Q: What is the target, and where does the antibody meet it?

A: It is 4a-hydroxytetrahydrobiopterin dehydratase from Pseudomonadota. The modelled site is a mostly helical surface with adjoining loops.

Q: Here is the target sequence: MTYDDKKIAARLKADLPNWTHAHGYLRRTYKTKNWKATMMLVNAIGYLAETAWHHPDLLVSFSSVELRLMSHDAGGITDKDFELAAKIEALVGWKDGNRILGE

And here is the starting antibody Fv: VH: EVQLVQSGAEVKKPGESLKISCKGSGYTFTVYLIGWVRQMPGKGLEWMGIILIIFNLTRYSPSFQGQVTISADKSITTAYLQWSSLKASDTAMYYCARQDFFSPSNAVDLWGQGTLVTVSS VL: DIVMTQTPLSSPVTLGQPASISCRSSQSLVRSSDKYLLSWLQQRPGQPPRLLIYEASTRYSGVPDRFSGSGAGTDFTLKISRVEAEDVGVYYCMQTKRFPLTFGGGTKVEIK

Backbone model:
């Protein structure tokens, strides 16, 4: 079951305030100190995604990871997208801004 | 079987150091969270902190940050809780527990038997 | 931190009669539309906690069917349909949605 835009906005505000919804995706960018930290984050996200059998798109740069989530088989945003986003945020994000896994 | 086995009871004096252990067996130790929980005499349960073993990530509940150290040795499937200088107020039962973080449930489904730590002069 | 409030503090019950324990969270524990990251633990005297219910209503393996969980959002209930002597102990609700994990204050179930 896909979420409509109103429900997406409410869920993000309540549970994932650092995530946005744009162009059909849930979106988040994490900044990192250096390439080593970037690759640790990519591996952590990859492991979570594989375990959940739900895979985001990633754009990996030297000091950032941009990710976007949607459910292609459903044609929209589903519970799977919110569940994986919550796991990623709990693993790598600190409440205070875009801080990521420690160095 | 699947279990968490903790080290035995400890009687210590204030100022001494201590490292207690929690050994997992019967499951893939590295892909779970191990958390440490304090229960002061006659009181409820308090989540102290976690270790996500596969990535060697630790997080501490705010009231325990800087008070203890959580670590693990993957080669012997063991997690540790450590004090550099014990206080009388550290007297409590300490449990380790496994959280199924990578499943949708997030369930804490396995508990160690507990380690009683007594700190007195 | 998500604050968990449990009532009652103590629940003396006649053997064979039902018991009901309430738990309220300071924030919604929703994971998905009908799944909530709320667990119930039992701690018998002198023993470690053990998992009874997870996802608000799912009974953990080996838990007798006289234990049931219900609720949604921020309000949850554990029921014991017929209390047995072995059910004496302290029951805790616990949220697993946000770090740090937090517990209710506990409810002591005892035979009167």
């Amino acid at each position: 079951m896909t979420y409509d835009d109103k429900k997406i906005a409410a869920r993000l505000k309540a549970d994932l305030p650092n995530w946005t919804h744009a162009h059909g995706y849930l979106r988040r960018t994490y900044k990192t100190k250096n390439w080593k930290a970037t690759m640790m984050l990519v591996n952590a996200i990859g492991y979570l995604a594989e375990t959940a059998w739900h895979h985001p798109d990633l754009l990996v740069s030297f000091s950032s990871v941009e990710l976007r989530l949607m459910s292609h088989d459903a044609g929209g945003i589903t519970d799977k997208d919110f569940e994986l986003a919550a796991k990623i945020e709990a693993l790598v994000g600190w409440k205070d801004g875009n801080r990521i896994l420690g160095e | 079987e699947v279990q968490l086995v903790q080290s035995g009871a400890e009687v210590k004096k204030p100022g001494e150091s201590l490292k207690i252990s929690c050994k997992g067996s019967g499951y893939t130790f590295t892909v779970y969270l191990i958390g440490w929980v304090r229960q002061m005499p006659g009181k409820g349960l308090e989540w102290m902190g976690i270790i996500l073993i596969i990535f060697n990530l630790t997080r501490y509940s705010p009231s325990f940050q800087g008070q203890v150290t959580i670590s693990a040795d993957k080669s012997i499937t063991t997690a540790y809780l450590q004090w550099s200088s014990l206080k009388a107020s550290d007297t409590a039962m300490y449990y380790c527990a496994r959280q199924d973080f990578f499943s949708p449930s997030n369930a804490v489904d396995l508990w160690g038997q507990g380690t009683l730590v007594t700190v007195s002069s | 931190d998500i604050v968990m409030t449990q009532t009652p503090l103590s629940s003396p019950v006649t053997l064979g009669q039902p018991a009901s324990i309430s738990c309220r969270s300071s924030q919604s524990l929703v994971r998905s539309s009908d799944k909530y990251l709320l667990s119930w633990l039992q701690q018998r005297p002198g023993q470690p906690p053990r998992l009874l219910i997870y996802e608000a209503s799912t009974r953990y393996s080996g838990v007798p069917d006289r234990f049931s969980g219900s609720g949604a959002g921020t309000d949850f209930t554990l029921k014991i349909s017929r209390v047995e002597a072995e059910d004496v102990g302290v029951y805790y609700c616990m949220q697993t949605k946000r770090f740090p994990l937090t517990f209710g204050g506990g409810t002591k179930v005892e035979i009167k």

How should I read the comparisons?

A: All structures and effects on binding are computed, so treat them as plausible estimates rather than measurements. Each candidate is built on and compared with the best design so far, called the reference. Antibody residues are labelled heavy or light and numbered sequentially along each chain.

Q: What happens with heavy F102L together with light S32D?

A: The pair scores below the reference. Heavy Phe102, in CDR-H3, starts out against target Tyr47, Leu48 and Thr51, while light Ser32, in CDR-L1, rests on target Asp79. The candidate cannot be placed reliably. A smaller hydrophobic side chain or an acid beside Asp79 could each be responsible.

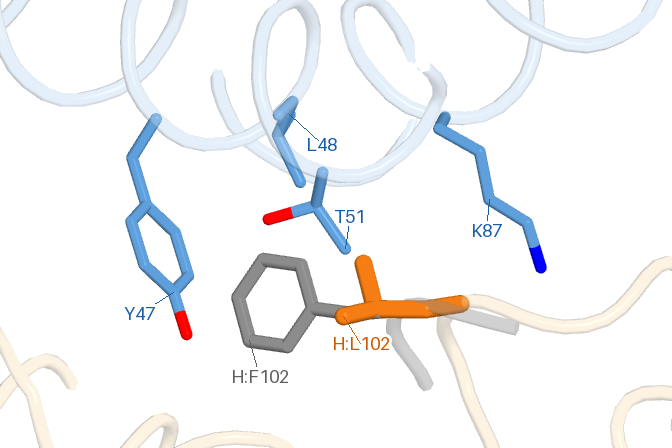
Heavy F102L, with the old side chain gray, the new one orange, and target Tyr47, Leu48, Thr51 and Lys87 blue. These views use one predicted model apiece and draw its polar contacts as dashes; some don't hold up in repeat predictions, and the text doesn't count them.

Q: What about light V30F, in CDR-L1?

A: It is predicted to boost binding and becomes the reference. Valine only grazes target Arg11 and Asp15, whereas phenylalanine lies against Arg11. Light Ser32 also gains a hydrogen bond to target Glu83. The broad ring probably makes better use of arginine's long side chain as a packing surface.

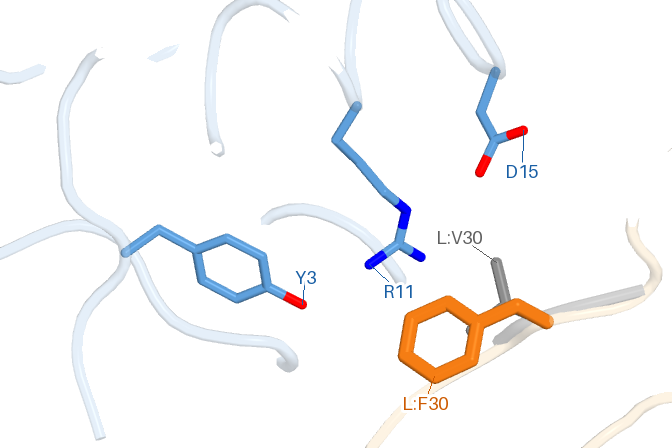
Light V30F with target Tyr3, Arg11 and Asp15.

Q: How does heavy L57T, in CDR-H2, fare?

A: The calculation disfavors it. Leucine brushes target Leu91 and Leu101, and threonine touches target Ile100 instead. A shorter, more polar side chain may suit these hydrophobic surroundings less well, although the contacts alone do not settle it.

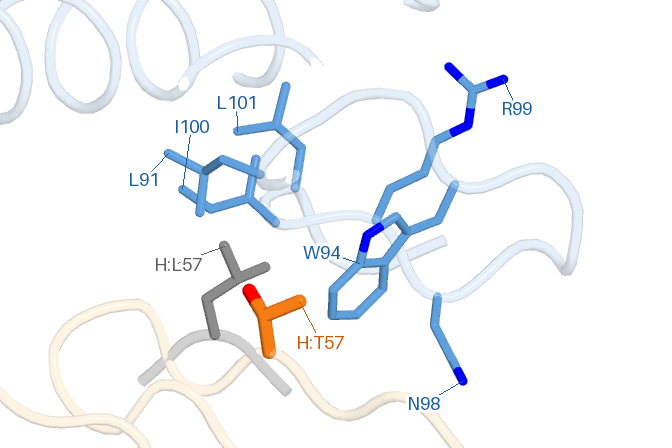
Heavy L57T with target residues including Leu91, Ile100 and Leu101.

Q: And heavy F102D?

A: It scores far below the reference. No dependable pose emerges once aspartate replaces the ring that covers target Tyr47, Leu48 and Thr51. Burying a charge on this largely nonpolar patch would mean stripping away its water, and aspartate offers little packing in return, which likely explains the drop.

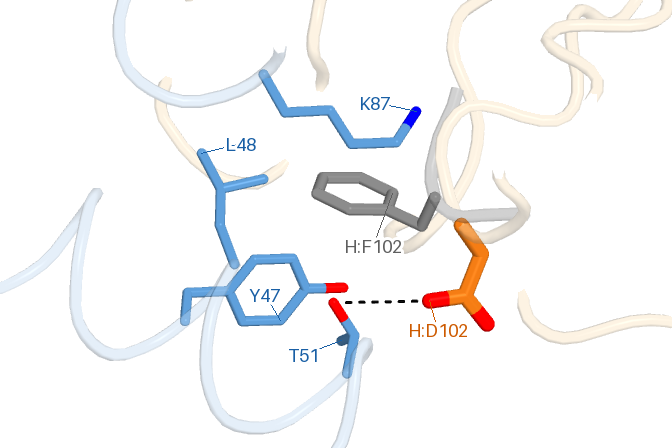
Heavy F102D with target Tyr47, Leu48, Thr51 and Lys87.

Q: Suppose CDR-H3 takes both heavy F101Q and heavy N106D?

A: That is expected to reduce affinity sharply. In the reference, heavy Phe101 nestles against target Leu48, Lys87 and Ala90, and both its backbone and heavy Asn106 hydrogen-bond to Lys87. The candidate's placement is too uncertain to read new contacts, and this comparison cannot separate the substitutions.

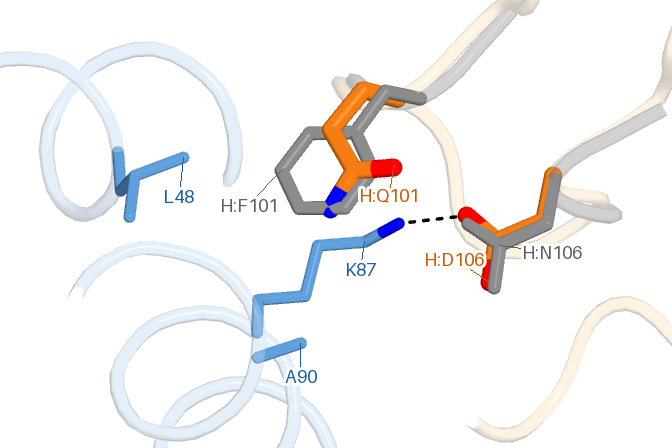
Heavy F101Q and N106D with target Leu48, Lys87 and Ala90.

Q: What does heavy F101Q do alone?

A: It too is strongly disfavored, again without a trustworthy pose. Glutamine could in principle keep the backbone hydrogen bond, so the likelier problem is a polar amide replacing the ring against target Leu48, Ala90 and the stem of Lys87. This substitution suffices for a large drop, leaving the effect of heavy N106D unknown.

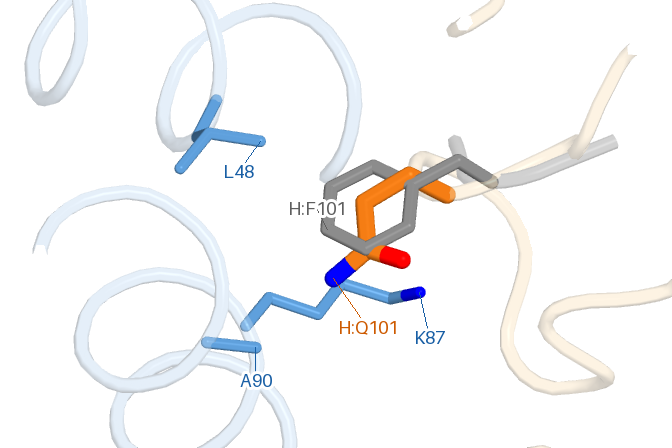
Heavy F101Q with target Leu48, Lys87 and Ala90.

Q: Back in CDR-L1, what comes of light S32E?

A: It is predicted to diminish binding greatly. Serine fits against target Asp79 and Glu83, hydrogen-bonding to the latter. With glutamate, the antibody has no reliable placement. A longer, negatively charged side chain would plausibly both crowd and repel those acids.

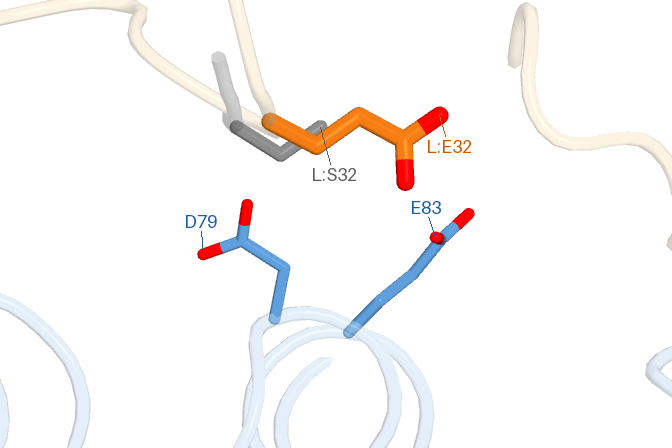
Light S32E with target Asp79 and Glu83.

Q: And light S32Y at the same position?

A: This also scores far below the reference, and its pose is unresolved. Tyrosine is uncharged and retains a hydroxyl, so repulsion cannot explain both results. The space beside target Asp79 and Glu83 seems to call for something as small as serine.

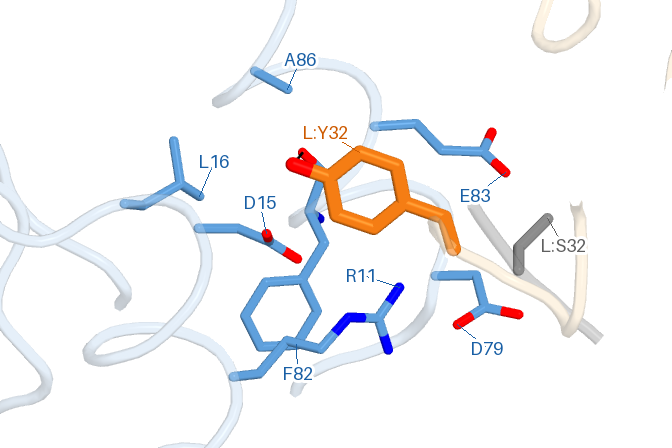
Light S32Y with target residues including Asp79, Phe82 and Glu83.

Q: How about heavy S103G in CDR-H3 with light R98Y in CDR-L3?

A: The candidate scores about level with the reference, so neither is kept. Glycine preserves serine's backbone hydrogen bond to target Lys87, which needs no side chain. Light Arg98 forms a salt bridge with target Asp15 and hydrogen-bonds to the backbone of Ala14 and Asp15. Tyrosine offers a hydrogen bond to Asp15 instead.

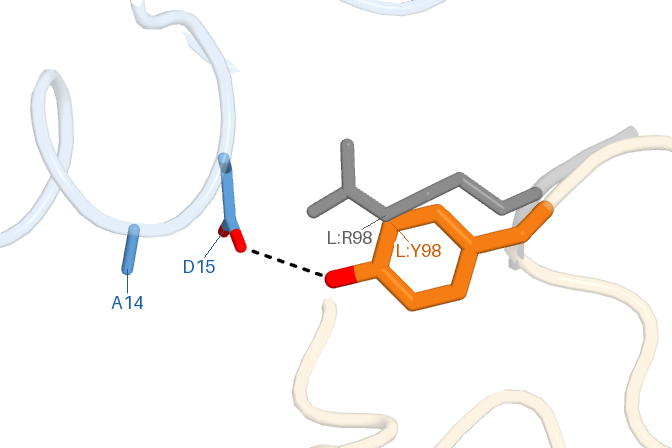
Light R98Y with target Ala14 and Asp15.

Q: What does light R98Q do on its own?

A: Predicted binding is essentially unchanged, and the reference stays. Glutamine makes no lasting contact with the target, and the pose shifts. Arginine's links to target Ala14 and Asp15 thus appear dispensable, perhaps because water competes for them or the shift compensates.

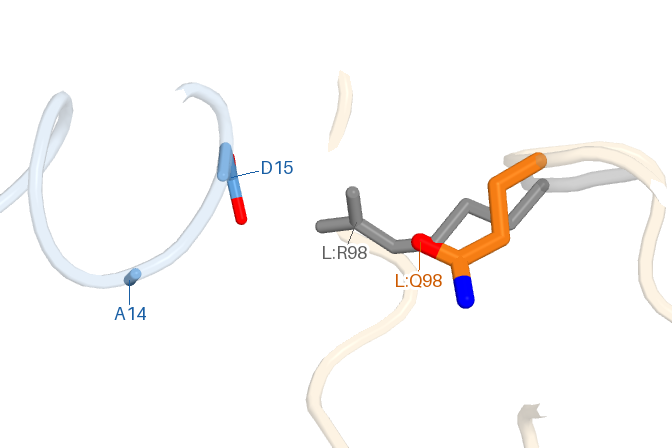
Light R98Q with target Ala14 and Asp15.

Q: Where does heavy L52F, in CDR-H2, rank?

A: It scores above the reference and is carried forward. Both leucine and phenylalanine sit against target Leu91, so no new partner explains the gain. The larger ring may simply cover that hydrophobic side chain more fully.

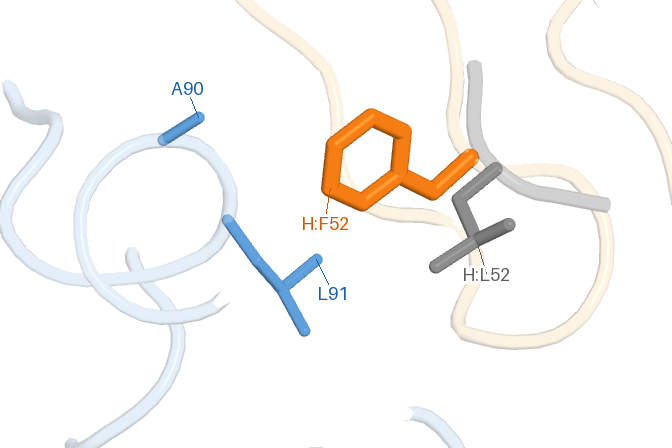
Heavy L52F with target Ala90 and Leu91.

Q: What follows from heavy F55D plus heavy F101Y?

A: A large loss of affinity is expected. Heavy Phe55, in CDR-H2, lies across target Asn43, Ala44 and Tyr47, whereas aspartate touches Met40 instead. Heavy Tyr101 keeps the contacts with target Leu48 and Lys87, trades Ala90 for Leu91, and adds a hydrogen bond to the Lys87 backbone. Some packing is gained nearby, while light Ser33 loses its backbone bond to target Asp79. Exchanging a ring for a charge at heavy position 55 is a plausible cause, but neither substitution is isolated.

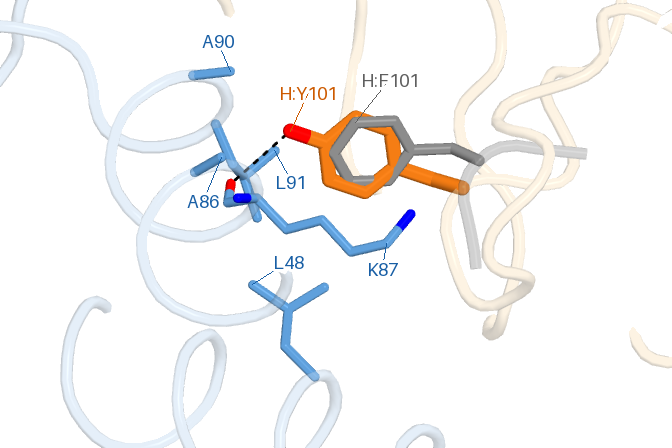
Heavy F101Y with target Leu48, Ala86, Lys87, Ala90 and Leu91.

Q: And light R31E combined with light R98S?

A: The combination is disfavored. Light Arg31, in CDR-L1, forms a salt bridge with target Glu83. Glutamate keeps the backbone hydrogen bond to target Arg11 but puts a like charge beside Glu83. Light Ser98 has no persistent contact, and heavy Phe55 and Phe101 lose some packing. Since light position 98 tolerates glutamine, the charge reversal is the likelier cause, though that remains an inference.

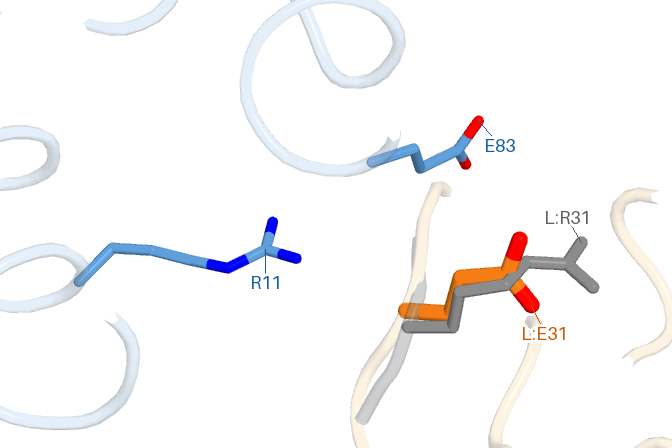
Light R31E with target Arg11 and Glu83.

Q: What about light S33G in CDR-L1 with light F99M in CDR-L3?

A: The calculation shows no real preference, and the reference stands. Glycine retains the backbone hydrogen bond to target Asp79, and methionine takes over phenylalanine's contact with target Trp94. Light Arg98 gains a bond to the backbone of target Asp15, while heavy Phe55 and Phe101 lose touch with target Asn43 and Leu48, respectively. Both replacements seem able to fill the old roles.

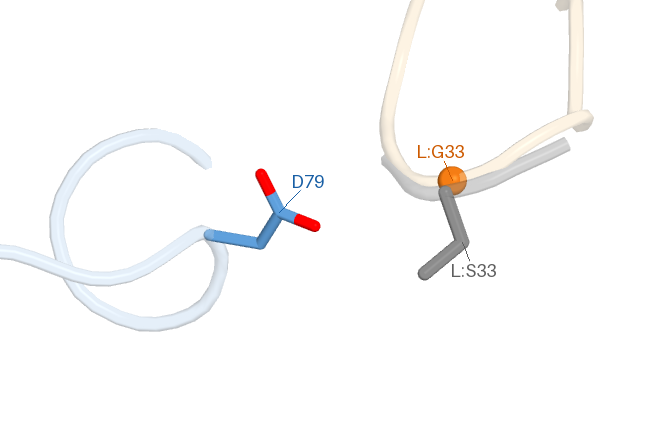
Light S33G with target Asp79.

Q: How do heavy V31K, in CDR-H1, and light S33R fare together?

A: They are expected to enhance affinity, and both join the reference. Heavy Lys31, like valine, only skims target Tyr47, and light Arg33 keeps the backbone bond to target Asp79. Elsewhere, heavy Arg59 gains contact with target Asn98 and light Arg98 engages target Asp15 more closely, while the same Asn43 and Leu48 contacts lapse. Positive charge near Asp79 might help, but the contacts give no clear explanation, and neither substitution can take sole credit.

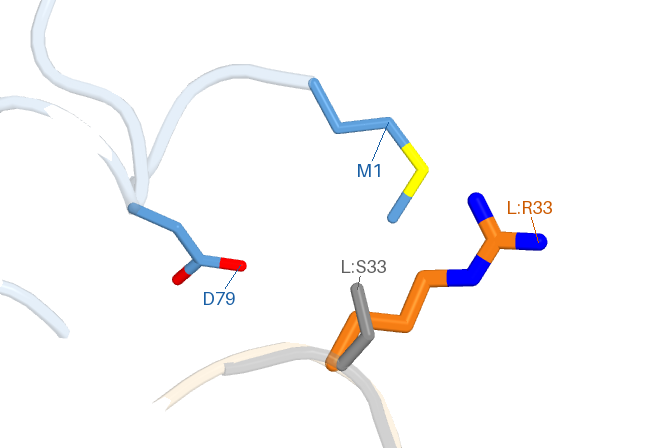
Light S33R with target Met1 and Asp79.

Q: What is the effect of heavy R59W, in CDR-H2?

A: It is predicted to diminish binding. Arginine rests on target Trp94 and Asn98, while tryptophan spreads over Leu91, Trp94, Arg99 and Ile100. Other packing appears too, but light Arg31 loses packing against target Glu83, and light Arg33 and Arg98 lose hydrogen bonds to target Asp79 and Ala14, respectively. Fitting the bulky ring may disturb the light chain's seating.

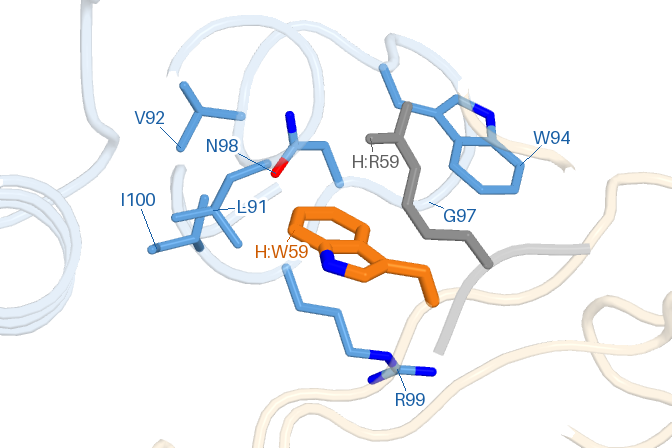
Heavy R59W with target residues including Leu91, Trp94, Asn98, Arg99 and Ile100.

Q: And heavy N106W, in CDR-H3?

A: It scores far below the reference. Tryptophan lies against target Ala86, Lys87 and Ala90 but gives up asparagine's hydrogen bond to Lys87. Among other rearrangements, the backbone bond to that lysine moves from heavy Ser103 to heavy Phe102. Extra packing apparently cannot replace a compact polar arrangement around the lysine's charge.

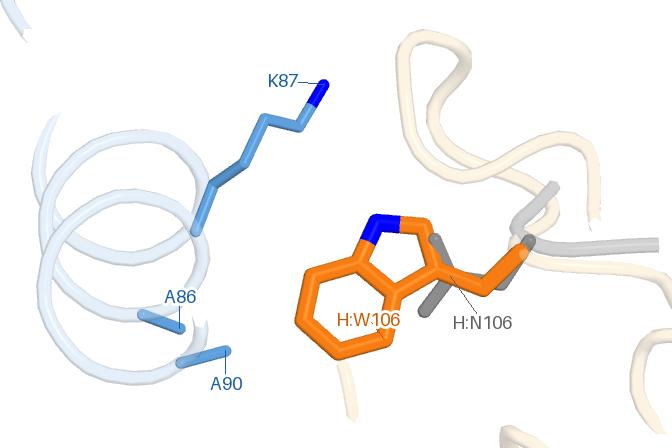
Heavy N106W with target Ala86, Lys87 and Ala90.

Q: Which design ranks highest overall?

A: The one carrying light V30F and S33R with heavy V31K and L52F. It scores far above the start, with moderate confidence in its predicted interface. Its sequence is: VH: EVQLVQSGAEVKKPGESLKISCKGSGYTFTKYLIGWVRQMPGKGLEWMGIIFIIFNLTRYSPSFQGQVTISADKSITTAYLQWSSLKASDTAMYYCARQDFFSPSNAVDLWGQGTLVTVSS VL: DIVMTQTPLSSPVTLGQPASISCRSSQSLFRSRDKYLLSWLQQRPGQPPRLLIYEASTRYSGVPDRFSGSGAGTDFTLKISRVEAEDVGVYYCMQTKRFPLTFGGGTKVEIK

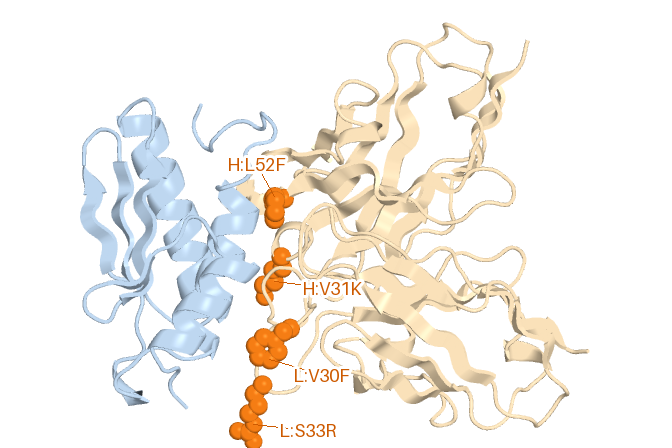
The whole final complex, with the target pale blue, the antibody pale orange, and side chains that differ from the start as orange spheres.

Q: So what does this target want from a binder?

A: The predictions favor a hydrophobic, largely aromatic center: heavy Phe102 on target Tyr47, Leu48 and Thr51, heavy Phe101 on Lys87 and Ala90, and heavy Phe52 on Leu91, with heavy Phe55 and Leu57 alongside. Target Lys87 also appears to want hydrogen bonds, supplied by heavy Asn106 and the CDR-H3 backbone.

On the light chain, they favor a ring at position 30 against target Arg11, a small serine at 32 beside target Asp79 and Glu83, and probably a positive charge at 31. Heavy Lys31 and light Arg33 are favored as a pair, while light positions 98 and 99 and heavy position 103 look more forgiving.

They disfavor polar or charged replacements in the hydrophobic center, acids facing target Asp79 and Glu83, and bulky rings at light 32, heavy 59 or heavy 106. Added bulk seems useful where it extends packing while leaving the surrounding hydrogen bonds in place.